# Mutating a minibinder against a Uri superfamily endonuclease

The target is a Uri superfamily endonuclease: MKGSYCLIFEVKSDLNVEVRNGRAFQLKRGIYVYCGSAFGSGGLKRRVLRHMKKDKKRHWHIDFLTTKDETEFIGVWIFEGKRFECKLAKEVSAVGEAVLGFGSTDCKCESHLFKLEDVNPIEEIFKGLDGKFLKPEEVEKYGV

The starting binder is: MEELSPEMQNVIRELLKIGRILKENPEEGERAYNEFMKAGEKIAEKAEDKDLALEIQDDALVLYREVKRMVEEGIYDEEEAKRRLIRLAQ

Predicted starting complex, target first:
């Protein structure tokens, strides 16, 4: 299944995340959401399963964060067949604090990564967009 | 561009070349794309991180669809295509 997704994960302690070319992001402890898409042949399952791994090569900005021991995957919202990656980032920006420039180079949105004070407003937004929440064990069984 | 991995930078450069070919000769462009993807599959079979190699192949497919769409719609411009591919590769 192809579509868009929002990863939900915890940053357990304050981090300085260095990505490519000397670029760095300062993240405070808390709950974060990352918005992306998967429209290739592997789809949502394969991409989300890779996001859940700690031992992997770092390719996207998000890989420099998810490979940190201080981060813990909580779950994922999926939006089957929807090209919502920029729409999701825009909707989340209304209720979360943007990590400016993260995963975003030429998009109208200011970021693909946000810190949340409260997960409840996000749950209502994502349910209103026909999103489905998968816990880690549910990702493993998705599409089987 | 420089914030993308070296592997993705290479994918974008090759797809822009394929876009030029598609604009002049659609059949030749499609053959060039198929050859590029086959080469990538062989690299993926030997990759240390096979999961990442598969994700890069998926993104290459998504990016090619955009290049092909731009050519078919008569709006292919290399500078605009580069901007769109960089955006999609995030």
């Amino acid at each position: 299944m192809k579509g868009s997704y929002c990863l939900i994960f915890e940053v357990k302690s304050d981090l300085n995340v260095e990505v490519r070319n000397g670029r760095a992001f300062q993240l405070k402890r808390g709950i974060y959401v990352y918005c992306g898409s998967a429209f290739g042949s592997g789809g949502l399952k394969r991409r989300v399963l890779r996001h859940m791994k700690k031992d992997k090569k770092r390719h996207w900005h998000i890989d420099f964060l998810t490979t940190k021991d201080e981060t813990e995957f909580i779950g994922v919202w999926i939006f089957e067949g929807k090209r919502f990656e920029c729409k999701l980032a825009k909707e989340v920006s209304a209720v979360g604090e943007a990590v400016l420039g993260f995963g975003s180079t030429d998009c109208k949105c200011e970021s693909h990564l946000f810190k949340l004070e409260d997960v409840n407003p996000i749950e209502e937004i994502f349910k209103g967009l026909d999103g489905k929440f998968l816990k880690p064990e549910e990702v493993e069984k998705y599409g089987v | 561009m420089e914030e993308l991995s070296p592997e993705m930078q290479n994918v974008i450069r090759e797809l822009l070349k394929i876009g030029r070919i598609l604009k002049e000769n659609p059949e030749e462009g499609e053959r060039a794309y198929n050859e590029f993807m086959k080469a990538g599959e062989k690299i993926a079979e030997k990759a240390e991180d096979k999961d990442l190699a598969l994700e890069i192949q998926d993104d290459a497919l998504v990016l090619y669809r955009e290049v092909k769409r731009m050519v078919e719609e008569g709006i292919y411009d290399e500078e605009e295509a580069k901007r769109r591919l960089i955006r999609l590769a995030q």

All structures and mutation effects described here come from computational prediction, and none has been measured.

## Round 1: L61V + V62E + A89G

In the starting binder, V62 on helix 3 rests against target F39, A89 grazes target W60, and L61 has no stable contact. Predicted binding is essentially unchanged, so the starting design remains the baseline. The new E62 stays against F39 and adds a salt bridge to target R83, but contacts lost elsewhere may offset this gain.

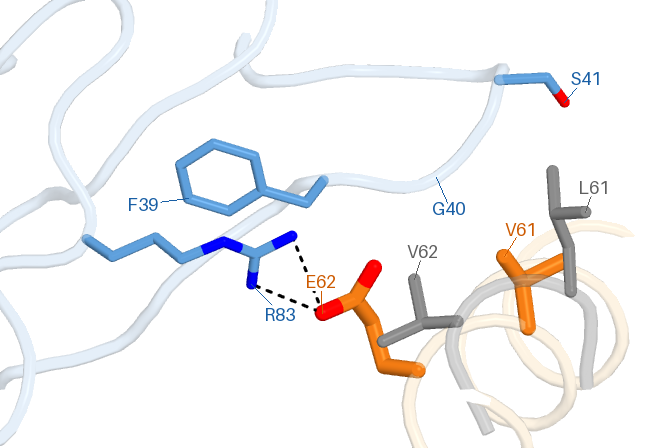
V62E and L61V near target F39 and R83, with old side chains in gray, new ones in orange and target residues in blue. The close-ups each come from a single predicted structure, whose polar contacts are dashed; the discussion ignores those that don't recur across predictions.

## Round 2: S5Y + D51W + E55G

Binder S5 hydrogen-bonds to target H59, D51 pairs with target K53, and E55 forms salt bridges with target R46 and R47. The variant is predicted to bind much more weakly and is discarded. It cannot be placed reliably on the target. Added bulk, lost negative charge and a helix-destabilizing glycine are all plausible causes.

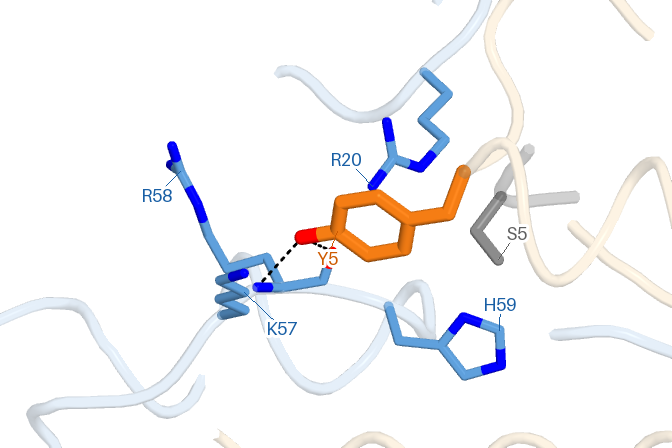
S5Y beside target R20, K57, R58 and H59.

## Round 3: E3F + L52F + V62I

Binder E3 pairs with target R23, L52 lies against target R50, K57 and H59, and V62 touches target F39. Predicted affinity is far lower, and the baseline stands. No dependable binding geometry emerges, so crowding by the ring at binder position 52 is only one possibility.

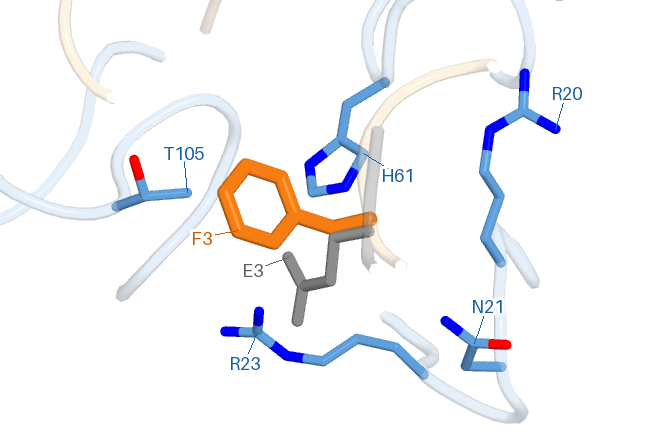
E3F, overlaid on the earlier design's pose, near target R20, N21 and R23.

## Round 4: L4P + E55Q + Q90Y

Binder L4 brushes target R20, the terminal Q90 contacts target G103, and E55 sits against target R46, R47 and W60. The combination is computed to be strongly unfavorable and is dropped. Glutamine cannot keep the salt bridges of E55, but the modelled complex is too uncertain to separate this from the changes near the binder's ends.

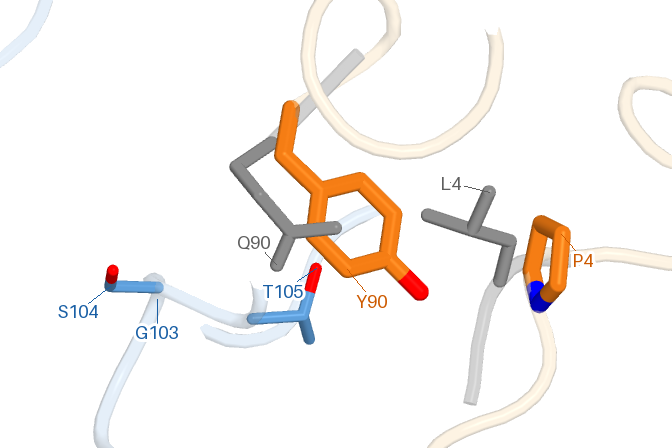
Q90Y and L4P, shown with target G103, S104 and T105.

## Round 5: L52W + E55L + R83H

Binder L52 and E55 face the basic patch around target H59 and W60, while the binder's own R83 grazes target D106. Predicted binding is much weaker, leaving the baseline in place. W52 now lies against target K57, R58 and H59, and L55 against target R50, H59 and W60. Binder D49 loses its hold on K57, suggesting that the larger hydrophobic groups displace their neighbors.

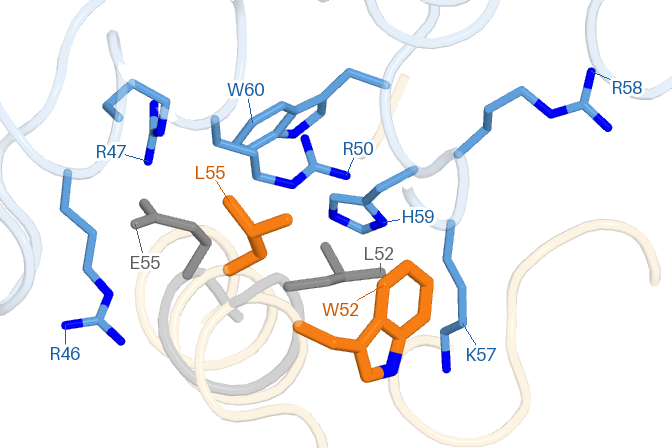
E55L and L52W among target R46, R47, R50, K57, H59 and W60.

## Round 6: E2S + L4V + V62E

Binder E2 hydrogen-bonds through its backbone to target N21, L4 lightly touches target R20, and V62 meets target F39. This variant is predicted to bind more tightly, and all three mutations enter the baseline.

S2 hydrogen-bonds to N21 and nestles against it, V4 remains peripheral, and E62 forms a salt bridge with target R83. Binder Q90 also gains a backbone hydrogen bond to target H61. The new charge pair probably helps, but it also appears in round 1 without a net gain, so V62E cannot take sole credit.

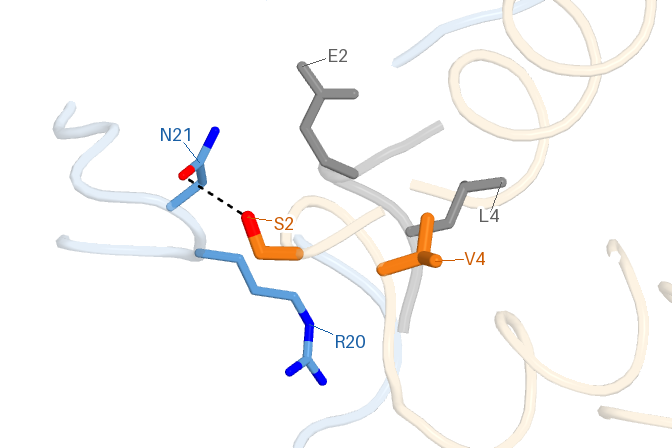
E2S and L4V next to target R20 and N21.

## Round 7: D49G + E62D + E66T

Binder E62 pairs with target R83, D49 skims target R50 and K57, and E66 has no lasting partner. Predicted affinity is much lower, and the mutations are rejected. D62 keeps the charge but loses the salt bridge. Aspartate is one methylene shorter than glutamate, so reach may matter here, although G49 could also loosen the binder's loop.

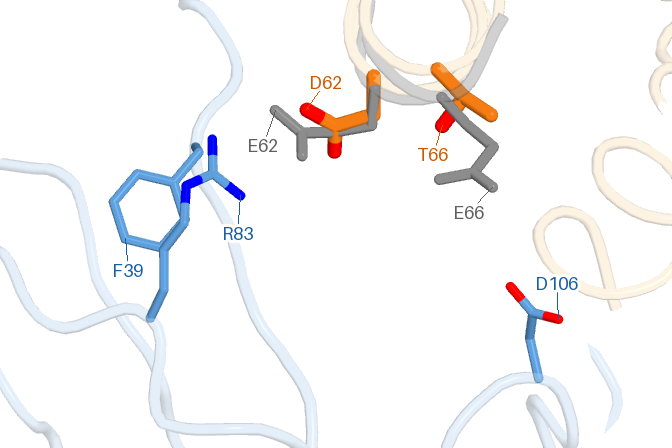
E62D and E66T with target F39, R83 and D106.

## Round 8: K50P + E55A + A89G

Binder K50, at the start of helix 3, makes no stable contact. E55 pairs with target R46 and R47 and leans on target W60, which A89 only grazes. The set is computed to be strongly favorable and becomes the baseline.

A55 sits against W60, while P50 and G89 make only glancing contacts. Binder D51 gains a salt bridge to R46 and contact with target R50, and L54 reaches target G42. A small, helix-friendly alanine may let helix 3 settle more snugly, outweighing the lost salt bridges. Proline may also stabilize the start of that helix, and the contributions cannot be separated.

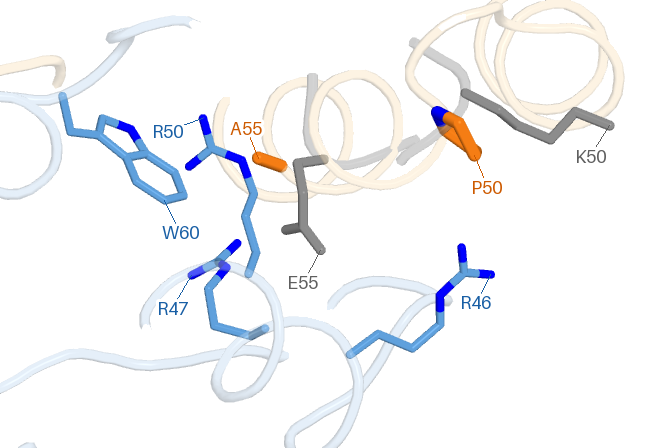
E55A and K50P facing target R46, R47, R50 and W60.

## Round 9: S2E + K17R + L61V

Binder S2 hydrogen-bonds to target N21, L61 now rests on target F39, and K17 has no regular contact. The variant is predicted to bind more weakly and is not kept. E2 touches N21 without the hydrogen bond, V61 still meets F39, and R17 finds no partner. These small contact changes do not establish a cause.

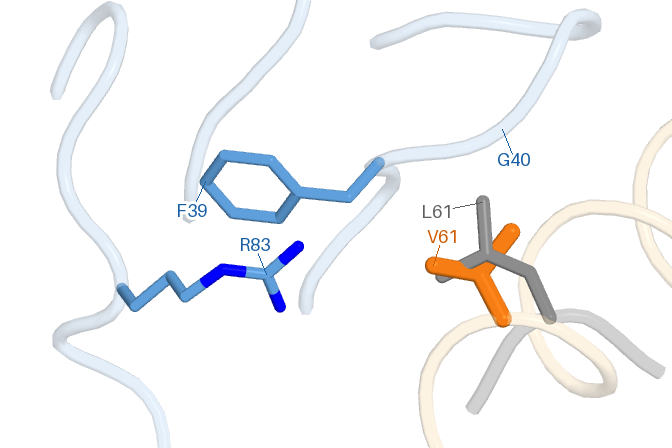
L61V near target F39, G40 and R83.

## Round 10: S5Q + R87Y + G89F

Binder S5 hydrogen-bonds to target H59, R87 shares a backbone hydrogen bond with target T105, and G89 brushes target W60. Predicted binding is far weaker, so the baseline holds. Q5 still bonds to H59, Y87 bonds to T105, and F89 reaches H59, but binder S2 loses its bond to target N21. The bulkier residues may compete for room around H59.

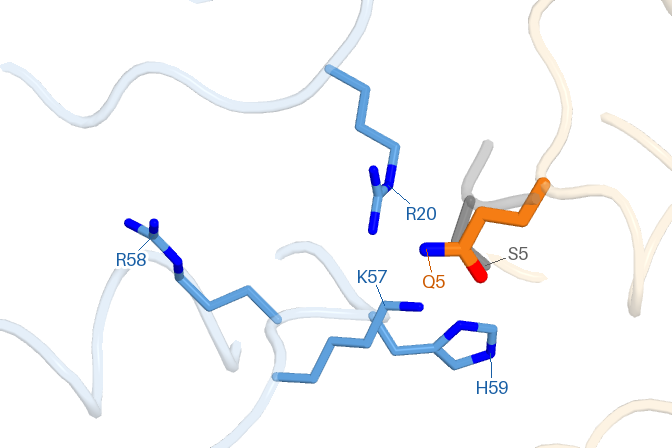
S5Q alongside target R20, K57, R58 and H59.

## Round 11: D51E + D58E + D59R

These binder aspartates line helix 3. D51 pairs with target R46 and K53, D58 engages target R47 and the G40 backbone, and D59 hydrogen-bonds to target H59 and W60. Replacing them is computed to be highly unfavorable, and all three stay.

E51 switches to R47, which E58 also engages, while R59 touches W60 without the former hydrogen bonds. Binder L54 and L61 lose their packing. The longer acids may shift the helix, and arginine brings positive charge to an already basic surface.

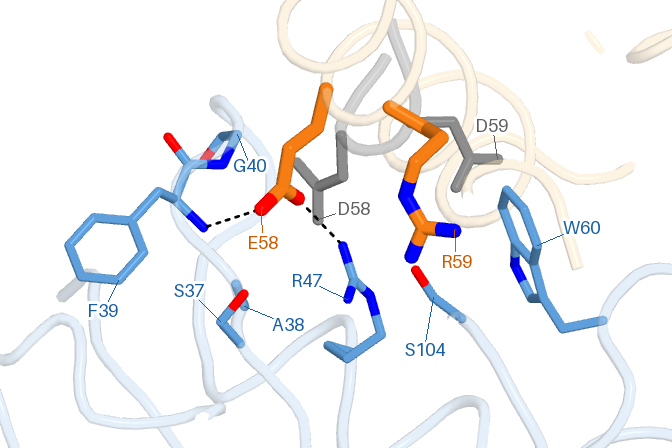
D58E and D59R with target A38, F39, G40, R47 and W60.

## Round 12: S5Q + I56T + L61Y

Binder S5 bonds to target H59, I56 just reaches the same histidine, and L61 contacts target F39. Predicted affinity is much lower, and the variant is set aside. Q5 bonds to target R20 as well as H59, and Y61 stays on F39. However, the salt bridge from binder E7 to target K57 disappears, as does the contact of binder L54 with target G42. Local gains seem to come at the expense of the wider fit.

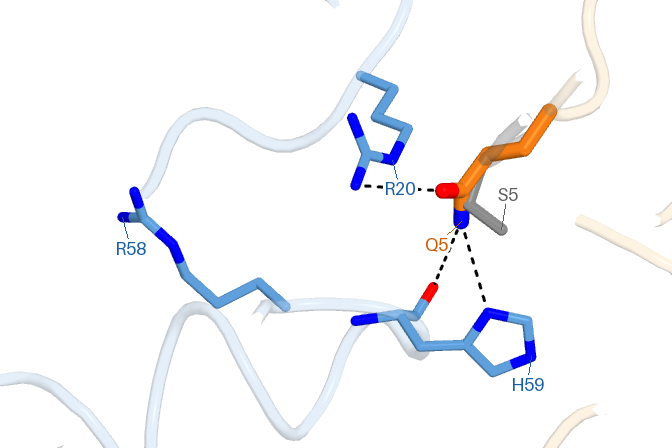
S5Q near target R20, R58 and H59.

## Round 13: E3L + A55L + R65I

Binder E3 skims target R20 and N21, A55 rests on target W60, and R65 lies against target R83 despite their like charges. The mutant is predicted to bind far more weakly and is discarded. L55 reaches target R47 and R50 as well as W60, while I65 has no stable contact. Binder D51, L54 and D58 each lose an interaction, consistent with leucine wedging helix 3 out of position.

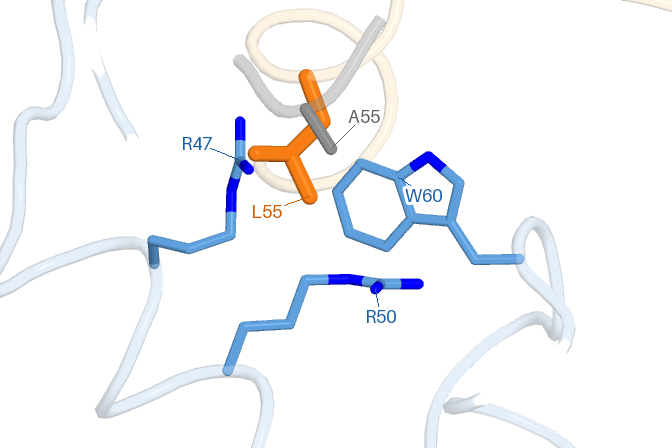
A55L among target R47, R50 and W60.

## Round 14: E7M + E62A + L88V

Binder E7 and E62 form salt bridges with target K57 and R83, respectively, and the L88 backbone bonds to target S104. Predicted binding is weaker, and the baseline is retained. Both salt bridges vanish, V88 contacts target D106 instead, and binder R87 and Q90 lose hydrogen bonds. Either the missing charges or the disturbed C-terminus could be responsible.

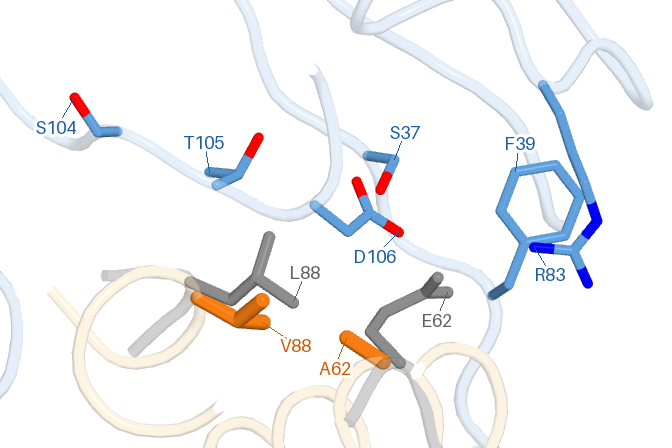
L88V and E62A with target F39, R83, S104, T105 and D106.

## Round 15: E27L + D59M + E62F

Binder D59 hydrogen-bonds to target H59 and W60, E62 pairs with target R83, and E27 has no steady partner. The mutations are computed to be very unfavorable and are not carried forward. M59 lies on W60 and F62 on target E85, while L27 remains out of contact. Hydrophobic contact appears to be a poor substitute for the polar interactions at these sites.

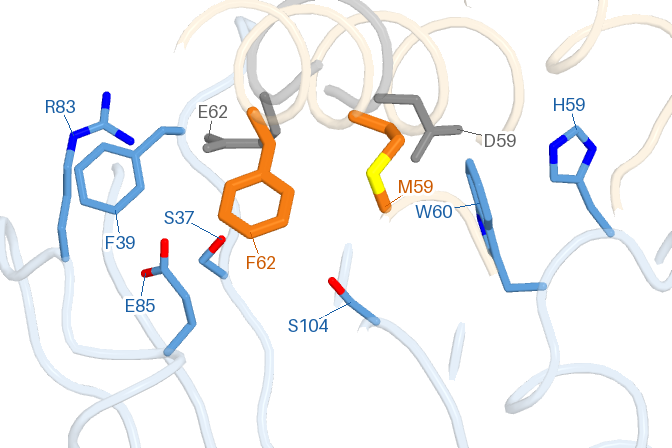
D59M and E62F near target H59, W60, R83 and E85.

## Round 16: S2E + L61V + L88I

Binder S2 bonds to target N21, L61 touches target F39, and L88 bonds through its backbone to target S104. Predicted affinity is about the same, so the baseline does not change. V61 and I88 preserve their contacts, while E2 loses the hydrogen bond. That bond therefore seems dispensable, and the shared S2E + L61V pair is unlikely to explain round 9 by itself.

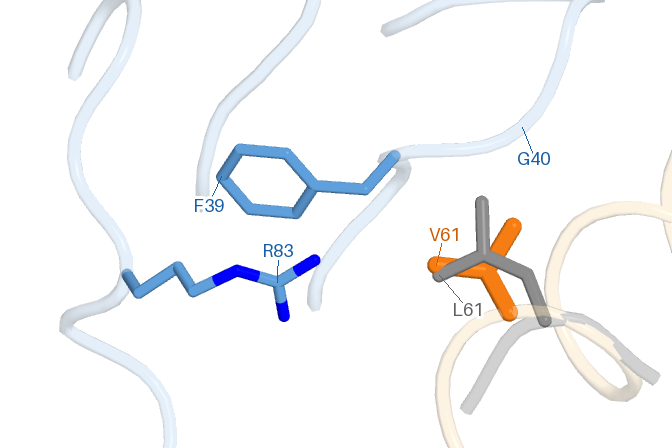
L61V beside target F39, G40 and R83.

## Round 17: E3F + A55L + R87F

Binder E3 lightly touches target R20 and N21, A55 meets target W60, and R87 bonds backbone to backbone with target T105. Predicted binding is much weaker, and the variant is dropped. Its position on the target is too uncertain to assign contacts. Crowding at binder position 55 would agree with rounds 5 and 13, though either phenylalanine may contribute.

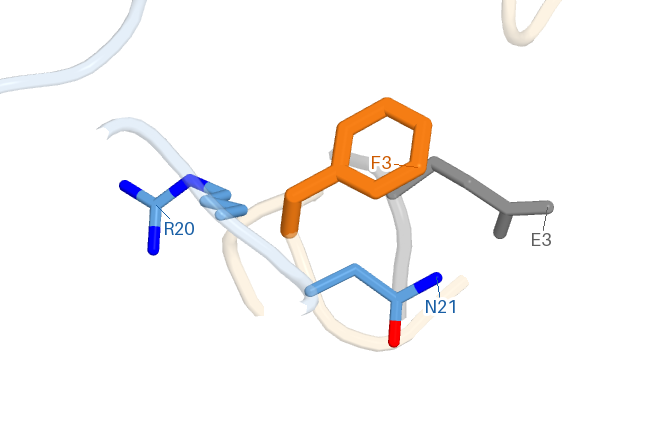
E3F, superimposed on the earlier design's pose, beside target R20 and N21.

## Round 18: S5Y + R65G + Q90L

Binder S5 bonds to target H59, R65 lies against target R83, and Q90 hydrogen-bonds to target H61 while touching G103. The variant is predicted to bind much more weakly and is rejected. Y5 contacts target R20 and H59 without a hydrogen bond. L90 keeps the backbone bond to H61 but loses the side-chain one. These polar losses probably matter, and G65, which makes no stable contact, may weaken helix 3.

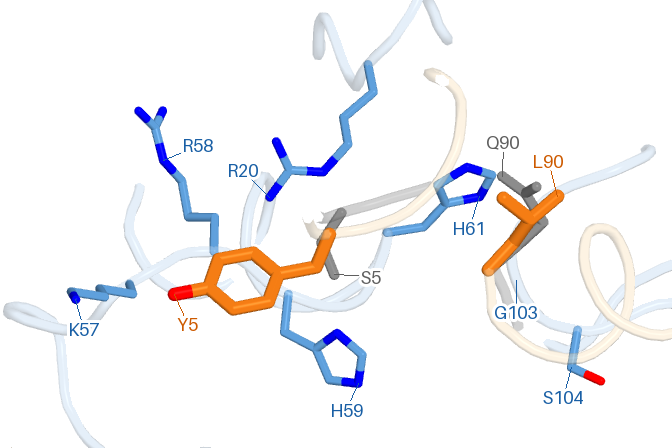
Q90L and S5Y with target R20, H59, H61 and G103.

## Round 19: S2E + S5N + L54F

Binder S2 and S5 hydrogen-bond to target N21 and H59, respectively, and L54 fits against target G42 and R46. Predicted affinity is lower, and the baseline stays. E2 loses its bond, N5 keeps its bond but lies less closely against H59, and F54 extends to target S41. The contacts give no clear explanation, although a poorer fit at binder position 5 would agree with the other substitutions there.

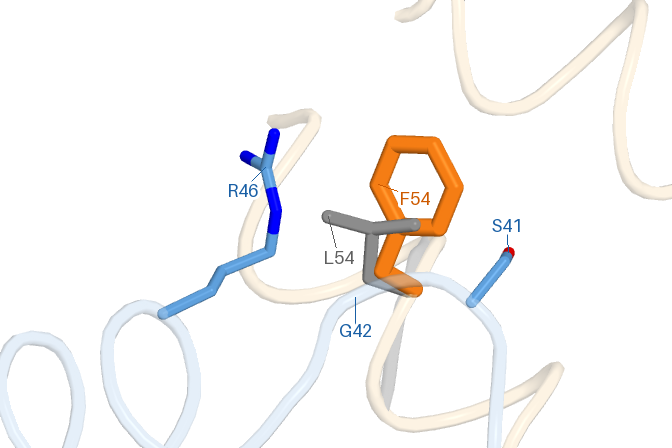
L54F against target S41, G42 and R46.

## What the target wants from a binder

The best design comes from round 8 and is predicted to bind much more tightly than the start. It carries E2S + L4V + K50P + E55A + V62E + A89G: MSEVSPEMQNVIRELLKIGRILKENPEEGERAYNEFMKAGEKIAEKAEDPDLALAIQDDALELYREVKRMVEEGIYDEEEAKRRLIRLGQ

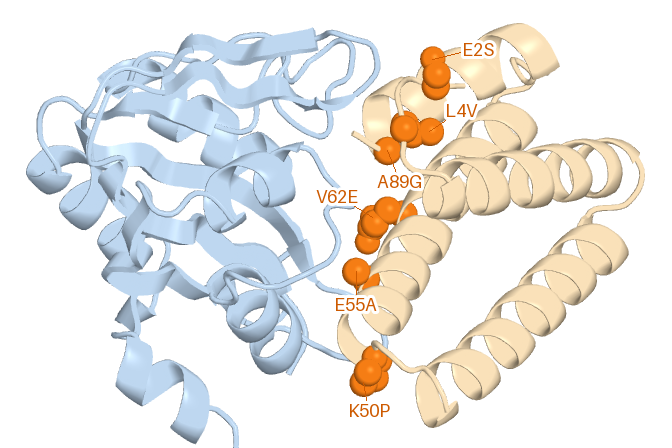
The final complex, with the target in pale blue, the binder in pale orange and side chains that differ from the start as orange spheres.

The predictions favor an acidic helix 3 matched to the target's basic surface. Binder D51 pairs with target R46 and K53, D58 with target R47, and E62 with target R83, while D59 hydrogen-bonds to target H59 and W60. Length appears to matter along with charge, with aspartate preferred at 51 and 58 and glutamate at 62. Between these acids, the models favor a small alanine at 55 against target W60, leucines at 52 and 54, and leucine or valine at 61 against target F39.

Near the binder's ends, the predictions favor a compact serine at 5 for target H59, glutamate at 7 for target K57, and glutamine at 90 for target H61. The backbones of binder R87 and L88 engage target T105 and S104.

Predicted binding is weaker in variants that enlarge binder positions 5, 52, 54 or 55, replace D59, or put glycine within helix 3, even when new contacts appear. Because every round combines mutations, these preferences are inferences across variants rather than isolated effects.